The target is a head completion nuclease, or possibly one domain of it. The binding site spans a helix, the loop that follows it, and neighboring strands and loops. The starting binder is a helical miniprotein of 67 residues.

Target: MQKFNPAKITNTKQAQGVYAITNIKKYNSSNPPIYRSSWEKDVMIALDLNPAVLEWAVEPFSIPYTCPVDGKVKNYWPDFLVKYIDISTGKEKIQLLEIKPEKQCHLQLAKTKKAKIIVLVNQAKWAAAYAFCQKNGIEFKVINETTLFRKK

Starting binder: QTAAEILYKKFFSRPRLRRFYEIYKKKGEKRLRFIIEVLAMMFGSEDDARKFKRRFRRAIKKLKKAQ

The two are predicted to dock like this:
Amino acid sequence: MQKFNPAKITNTKQAQGVYAITNIKKYNSSNPPIYRSSWEKDVMIALDLNPAVLEWAVEPFSIPYTCPVDGKVKNYWPDFLVKYIDISTGKEKIQLLEIKPEKQCHLQLAKTKKAKIIVLVNQAKWAAAYAFCQKNGIEFKVINETTLFRKK
Amino acid sequence: QTAAEILYKKFFSRPRLRRFYEIYKKKGEKRLRFIIEVLAMMFGSEDDARKFKRRFRRAIKKLKKAQ
């Protein structure tokens, strides 16, 4: 039996699919709505079905960051850009969203050197994304499974 | 009635609630709760978001109970 070898591919093909958009008028991107995880698909479902969402896009643009591993400037593509009506105020707002497992968000949860490096790289990406968003009137958010399951 | 109030009511339209009930049936409660968290991000007030999530989950359960 021949196994798929993802090590030879620059872009992984794991669990990919194209989301079948219901409300196409709201999708504002030349990029096809490709999801690479079930959590990404769930966000697409939520945005597509959300009556407060005016427009959404996947991987809307790149943000340069300095990689803490090699000191080189690299590009980071956040997962989603969303324009919406804030239901609390009735005002238009814009969010830039990144979906990441909690283990990849916090150093205290990373048990190996490799896992710690992943967290440090993510933190560098998100610091750059935060600075970019502040300059452009965009709210940057990282979404993980623990935010959903904390007691509140 | 404000635009925000009109949009809030649209979350609870019967066709939309049925779509989310179908998601619950197919994917389970954990995935539905994640999707509801994403819906709630459209609320600038944490208090409003919490009230919405509670009411929205309750509305989905009523559809489950009715079927």
């Amino acid at each position: 039996m021949q196994k798929f070898n993802p090590a030879k591919i620059t872009n992984t093909k794991q669990a990919q699919g194209v989301y079948a958009i219901t409300n196409i008028k709201k999708y504002n991107s030349s990029n096809p709505p490709i999801y690479r995880s079930s959590w990404e698909k769930d966000v697409m479902i939520a945005l597509d079905l959300n009556p407060a969402v005016l427009e959404w896009a996947v991987e809307p643009f790149s943000i340069p960051y300095t990689c803490p591993v090699d000191g080189k400037v690299k590009n980071y593509w956040p997962d989603f850009l969303v324009k919406y009506i804030d239901i609390s105020t009735g005002k238009e707002k814009i969010q830039l969203l990144e979906i990441k497992p909690e283990k990849q968000c916090h150093l205290q949860l990373a048990k190996t050197k490799k896992a710690k490096i992943i967290v440090l790289v993510n933190q560098a990406k998100w610091a750059a994304a935060y600075a970019f968003c502040q300059k452009n009137g965009i709210e940057f958010k990282v979404i993980n499974e623990t935010t959903l399951f904390r007691k509140k | 009635q404000t635009a925000a109030e009109i949009l809030y009511k649209k979350f609870f339209s019967r066709p939309r609630l049925r779509r989310f009930y179908e998601i619950y049936k197919k994917k389970g409660e954990k995935r539905l709760r994640f999707i509801i968290e994403v819906l709630a991000m459209m609320f600038g007030s944490e208090d409003d978001a919490r009230k919405f999530k509670r009411r929205f989950r309750r509305a989905i359960k009523k559809l489950k109970k009715a079927q």

All structures and outcomes here are predicted by computer, and none has been tested at the bench. Each candidate adds mutations to the parent, the best binder so far.

## Candidate 1: K30N

K30N leaves computed binding essentially unchanged. The binder's lysine, on helix 3, only grazes target F149, so little seems to be lost when the shorter asparagine makes no stable contact. The starting binder remains the parent.

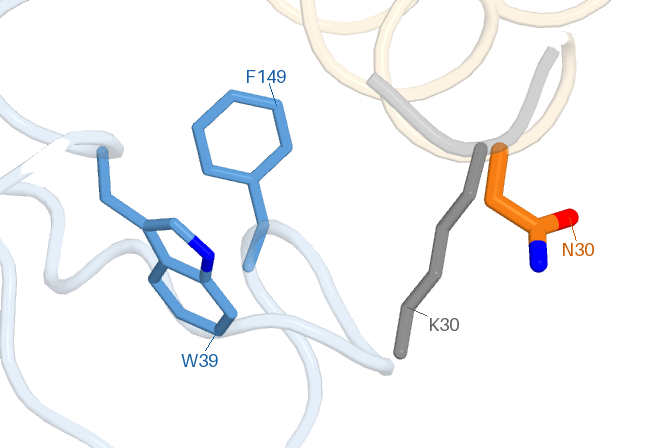
K30N near target W39 and F149, with the old side chain gray, the new one orange and target residues blue. Each close-up shows one of several predicted models, with close polar atoms joined by dashes; some don't hold up in repeat predictions, and the text doesn't count them.

## Candidate 2: K10Y/R19K/E37P

K10Y/R19K/E37P comes out far behind in the prediction, with no reliable binding pose. The original residues rest on target P51, L49 and L148, respectively. Proline lacks the backbone NH that a helix needs, so it may disrupt helix 3, although the three mutations cannot be separated.

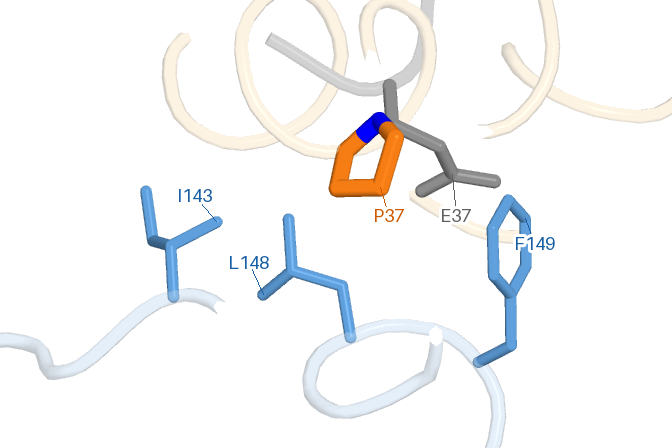
E37P with target I143, L148 and F149.

## Candidate 3: F43I

With F43I, computed binding holds about level. Both side chains pack against target I87 from a binder loop, suggesting that a nonpolar group suffices without an aromatic ring. Nearby, binder F11 loses target A52 and I87, while Y24 gains a hydrogen bond to target D42. The mutation is not kept.

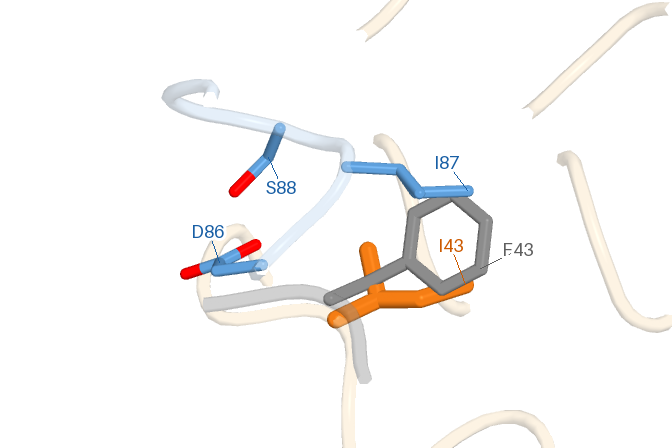
F43I beside target D86, I87 and S88.

## Candidate 4: I35V

Computed binding goes up with I35V, which becomes the parent. Isoleucine on helix 3 touches target D42 and A46; valine, one carbon smaller, keeps only A46. Binder R31 loses a hydrogen bond to the target S38 backbone, but Y24 now hydrogen-bonds to target D42 and packs against I45. Valine may make room for the tyrosine, though the same hydrogen bond brought no gain with F43I.

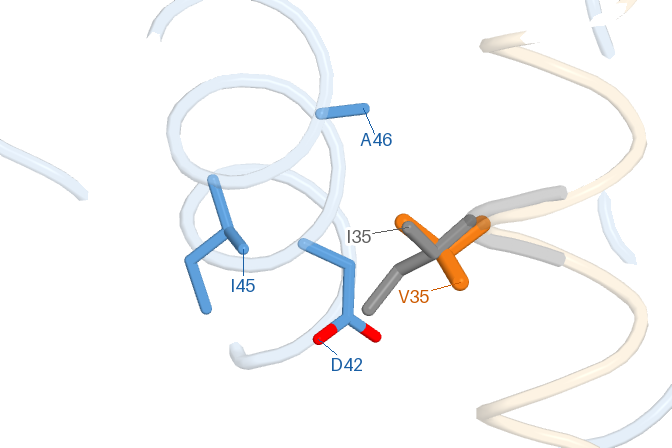
I35V facing target D42, I45 and A46.

## Candidate 5: F20V/F34Y/S45N

F20V/F34Y/S45N sends computed binding sharply down. On helix 2, valine hardly reaches target L49, which phenylalanine covered. Y34 keeps target W39, D42 and V43 and adds I143, N144 and E145, while N45 preserves the backbone hydrogen bond to target S88. Lost nonpolar packing or a poorly accommodated tyrosine hydroxyl could be responsible.

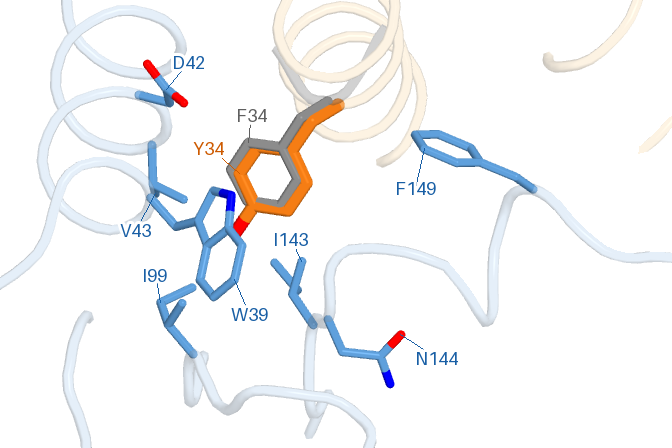
F34Y among target W39, D42, V43, I143 and N144.

## Candidate 6: Y8W/M42W/S45R

Y8W/M42W/S45R falls far behind in the prediction. W8 nearly loses target I87, and R45 stays on target S88. M42 lies against target N50, A52 and Y84; tryptophan gives up A52 but reaches A46, L47, V53 and Q95. Its rigid ring may wedge the helices apart, since binder V35 loses target A46, but no mutation is isolated.

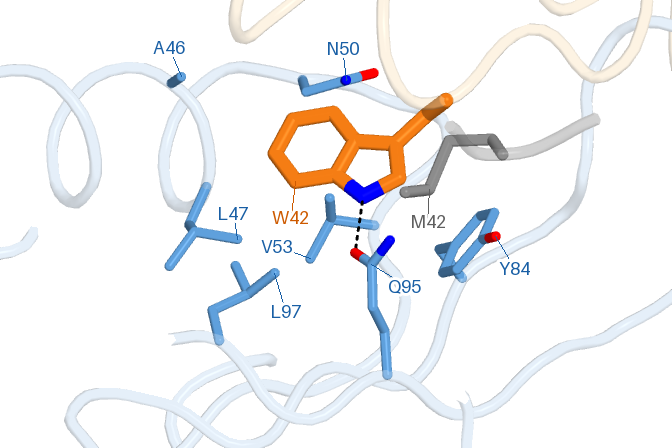
M42W with target A46, L47, N50, V53, Y84 and Q95.

## Candidate 7: Y8R

Y8R lowers computed binding. Arginine still touches target I87 from helix 1, so the contacts alone do not explain the drop. A flat aromatic ring probably covers this nonpolar side chain better than a flexible, charged group does.

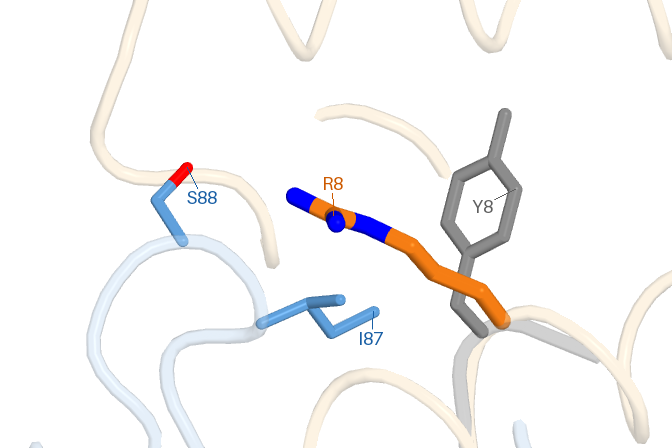
Y8R next to target I87 and S88.

## Candidate 8: Y8R/K30R/L39I

Computed binding goes down steeply with Y8R/K30R/L39I. R8 stays on target I87 and R30 gains F149, but the beta-branched I39 only brushes target A46 and N50, where leucine packed. Binder M42 also loses target N50 and A52. The fall exceeds that of Y8R alone, plausibly because L39I loosens the center of the interface.

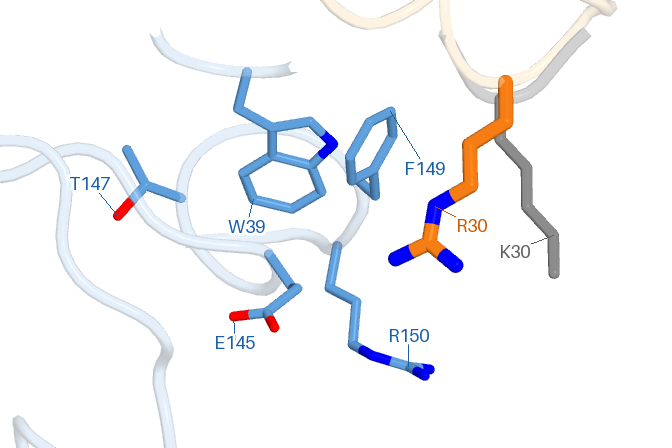
K30R near target W39, T147 and F149.

## Candidate 9: A4E/L7R/F34A

A4E/L7R/F34A trails the parent by a wide predicted margin. E4 moves from target I87 to G90, and R7 brings a charge to the nonpolar patch of target P51, I85 and I87. A34 abandons target W39, D42 and V43, touching L148 and F149 instead. Any of these changes could weaken hydrophobic packing.

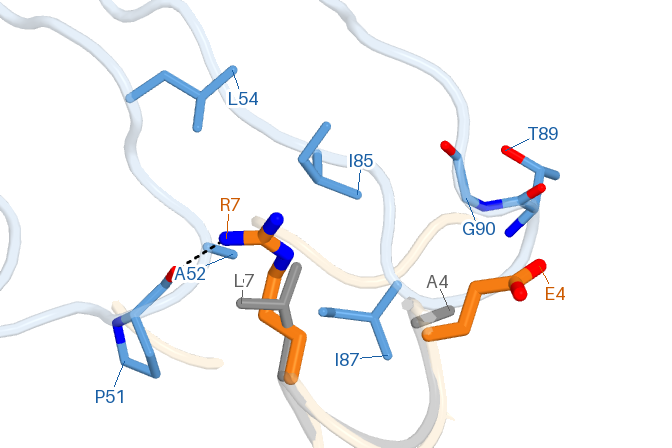
L7R and A4E with target P51, A52, I85, I87 and G90.

## Candidate 10: F34I/S45L/D48S

F34I/S45L/D48S brings a large drop in computed binding, and no dependable pose emerges. The mutations remove the ring lying on target W39, D42 and V43 and alter two residues that hydrogen-bond to target S88. Without a pose, their effects cannot be traced.

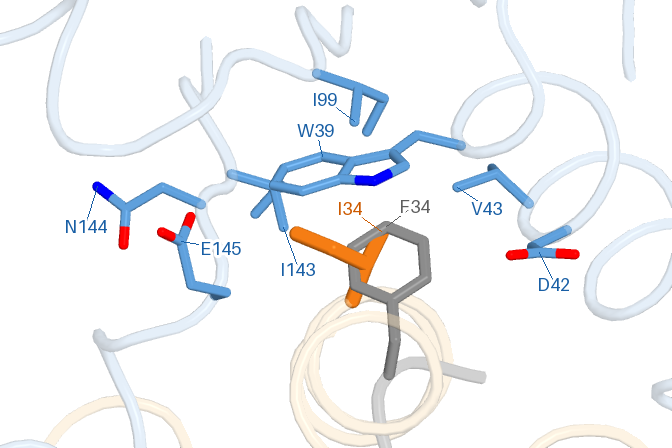
F34I with target W39, D42, V43 and I143.

## Candidate 11: K53R

K53R makes no real difference to the prediction. Neither residue has a lasting target contact from helix 4, and the positive charge is conserved. The parent still carries only I35V.

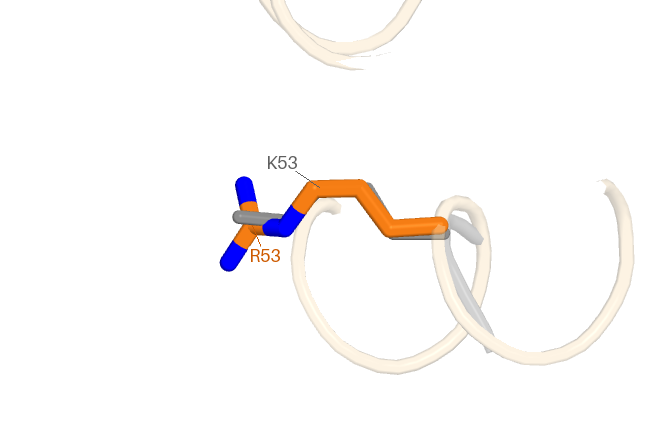
K53R, with no target residue close enough to show.

## Candidate 12: R31L

R31L cuts computed binding heavily. The arginine on helix 3 forms a salt bridge with target D42, which neutral leucine cannot replace and scarcely touches. Binder Y24 also loses its hydrogen bond to D42 and its packing on target I45. The acid thus loses two polar partners, a likely cause of the fall.

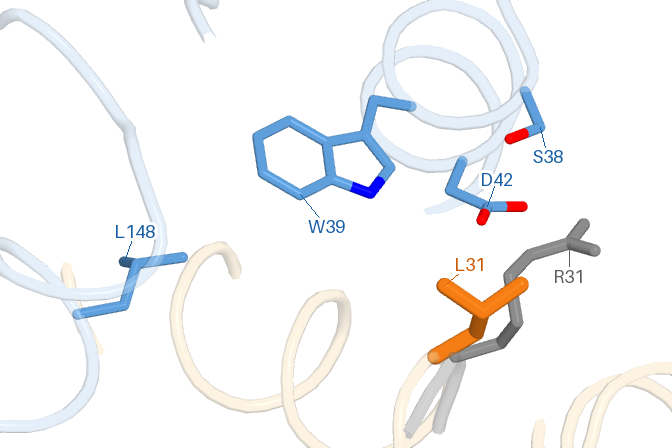
R31L with target S38, W39, D42 and L148.

## Candidate 13: F34L/L39R/F43M

F34L/L39R/F43M finishes far behind, and the prediction finds no trustworthy pose. F34 loses its ring, a charge replaces the leucine against target A46 and N50, and methionine takes over the position beside target I87. Burying arginine is usually costly, but its share here is unknown.

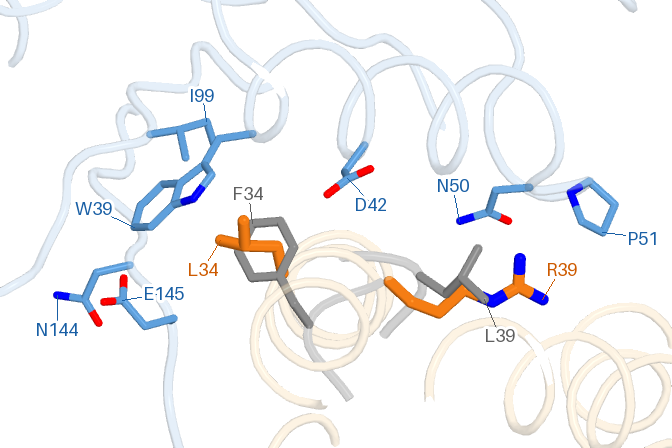
F34L and L39R with target W39, D42, N50 and P51.

## Candidate 14: M41I

Under M41I, computed binding goes down. Methionine, near the end of helix 3, packs against target L97 and I143 while its backbone hydrogen-bonds to Q95. Isoleucine loses that bond and only skims the target strands. Branching next to the backbone may prevent a close approach.

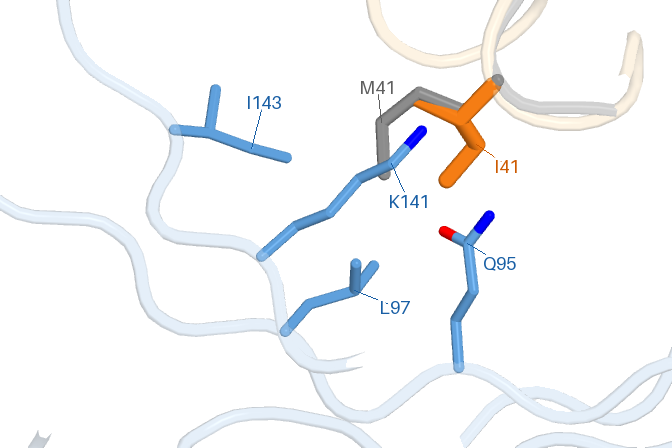
M41I facing target Q95, L97, K141 and I143.

## Candidate 15: F43S

F43S comes out far behind the parent in the prediction. Serine gains backbone hydrogen bonds with target S88 but gives up packing on I87, which binder L7 also loses. Since isoleucine was tolerated earlier, this position appears to need nonpolar bulk.

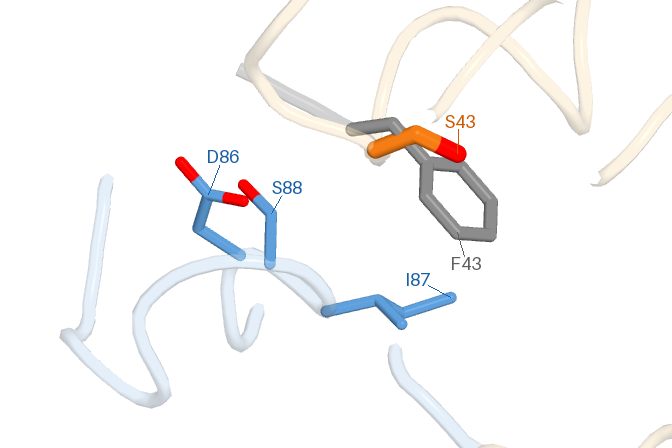
F43S beside target D86, I87 and S88.

## Candidate 16: M41L/G44S/D48M

M41L/G44S/D48M comes out ahead in the prediction and becomes the parent. Unlike isoleucine, L41 keeps the backbone hydrogen bond to target Q95, and it packs on L97 and K141. S44 retains glycine's backbone bonds to target D86 and S88 and adds a side-chain bond to D86. M48 trades a hydrogen bond to S88 for packing, removing a negative charge near that acid. The credit belongs to the set.

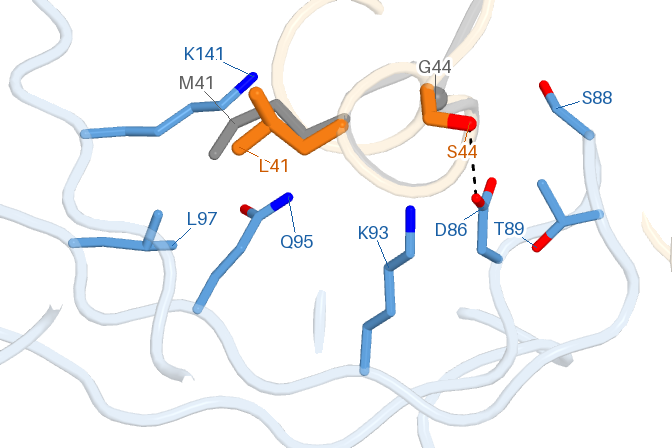
M41L and G44S with target D86, S88, Q95, L97 and K141.

## Candidate 17: F12H

Computed binding goes down markedly with F12H. Neither residue has a stable target contact, so direct interactions offer no explanation, although binder R31 loses target W39. The phenylalanine on helix 1 may support the binder's own fold, a role the more polar histidine would fill poorly.

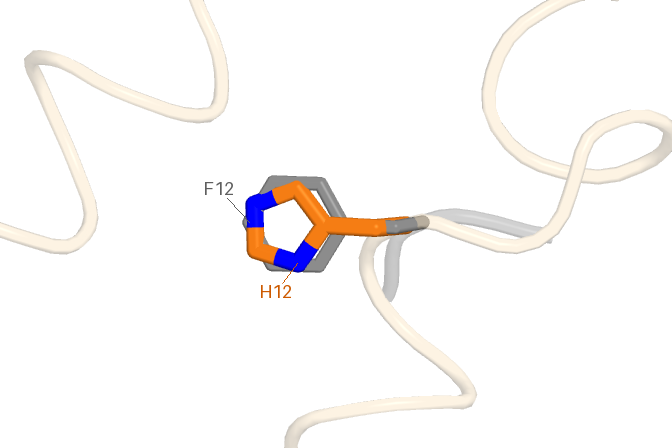
F12H, with no target residue within drawing range.

## Candidate 18: F12H/E37N/K53R

F12H/E37N/K53R comes out behind in the prediction, though by less than F12H alone. H12 again makes no stable contact, N37 keeps target L148 but loses T147, and R53 grazes target K151. These contacts do not account for the partial recovery, and the parent stands.

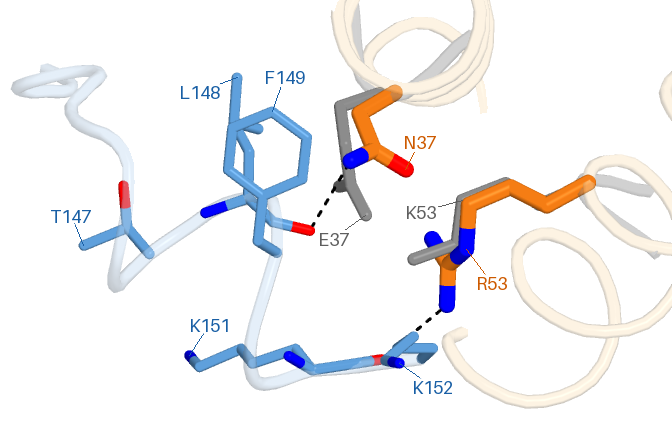
E37N and K53R with target T147, L148, F149 and K151.

## The resulting binder

The best design carries I35V/M41L/G44S/D48M. It comes out far ahead of the starting binder in the prediction, with a confidently modelled interface.

Final binder: QTAAEILYKKFFSRPRLRRFYEIYKKKGEKRLRFVIEVLALMFSSEDMARKFKRRFRRAIKKLKKAQ

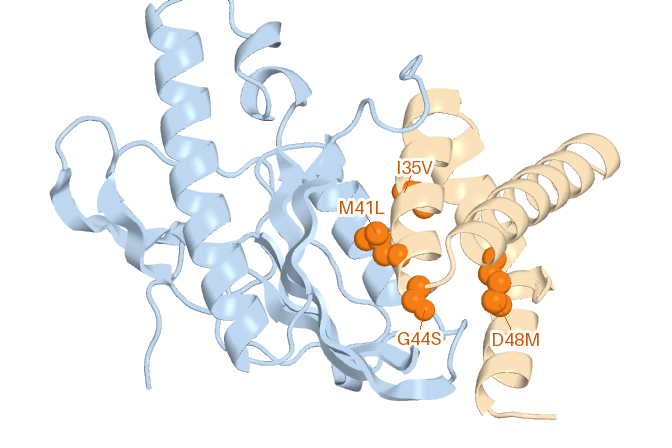
The final complex, with the target pale blue, the binder pale orange and the mutated side chains as orange spheres.

The predictions favor nonpolar cover for target I87, with tyrosine at binder position 8 and phenylalanine or isoleucine at 43. Target D42 is best met by a salt bridge from R31 and a hydrogen bond from Y24, with the smaller valine at 35. Binder F34, L39 and M42 fill the center, and every candidate altering them falls behind, though always alongside other mutations. At the target's strands and the D86–S88 loop, the favored combination is leucine at 41, serine at 44 and methionine at 48.

The predictions disfavor charged or small polar residues against target I87, beta-branching at binder position 41, and leaving target D42 unpaired. They also favor keeping binder F12, even though it makes no steady contact with the target.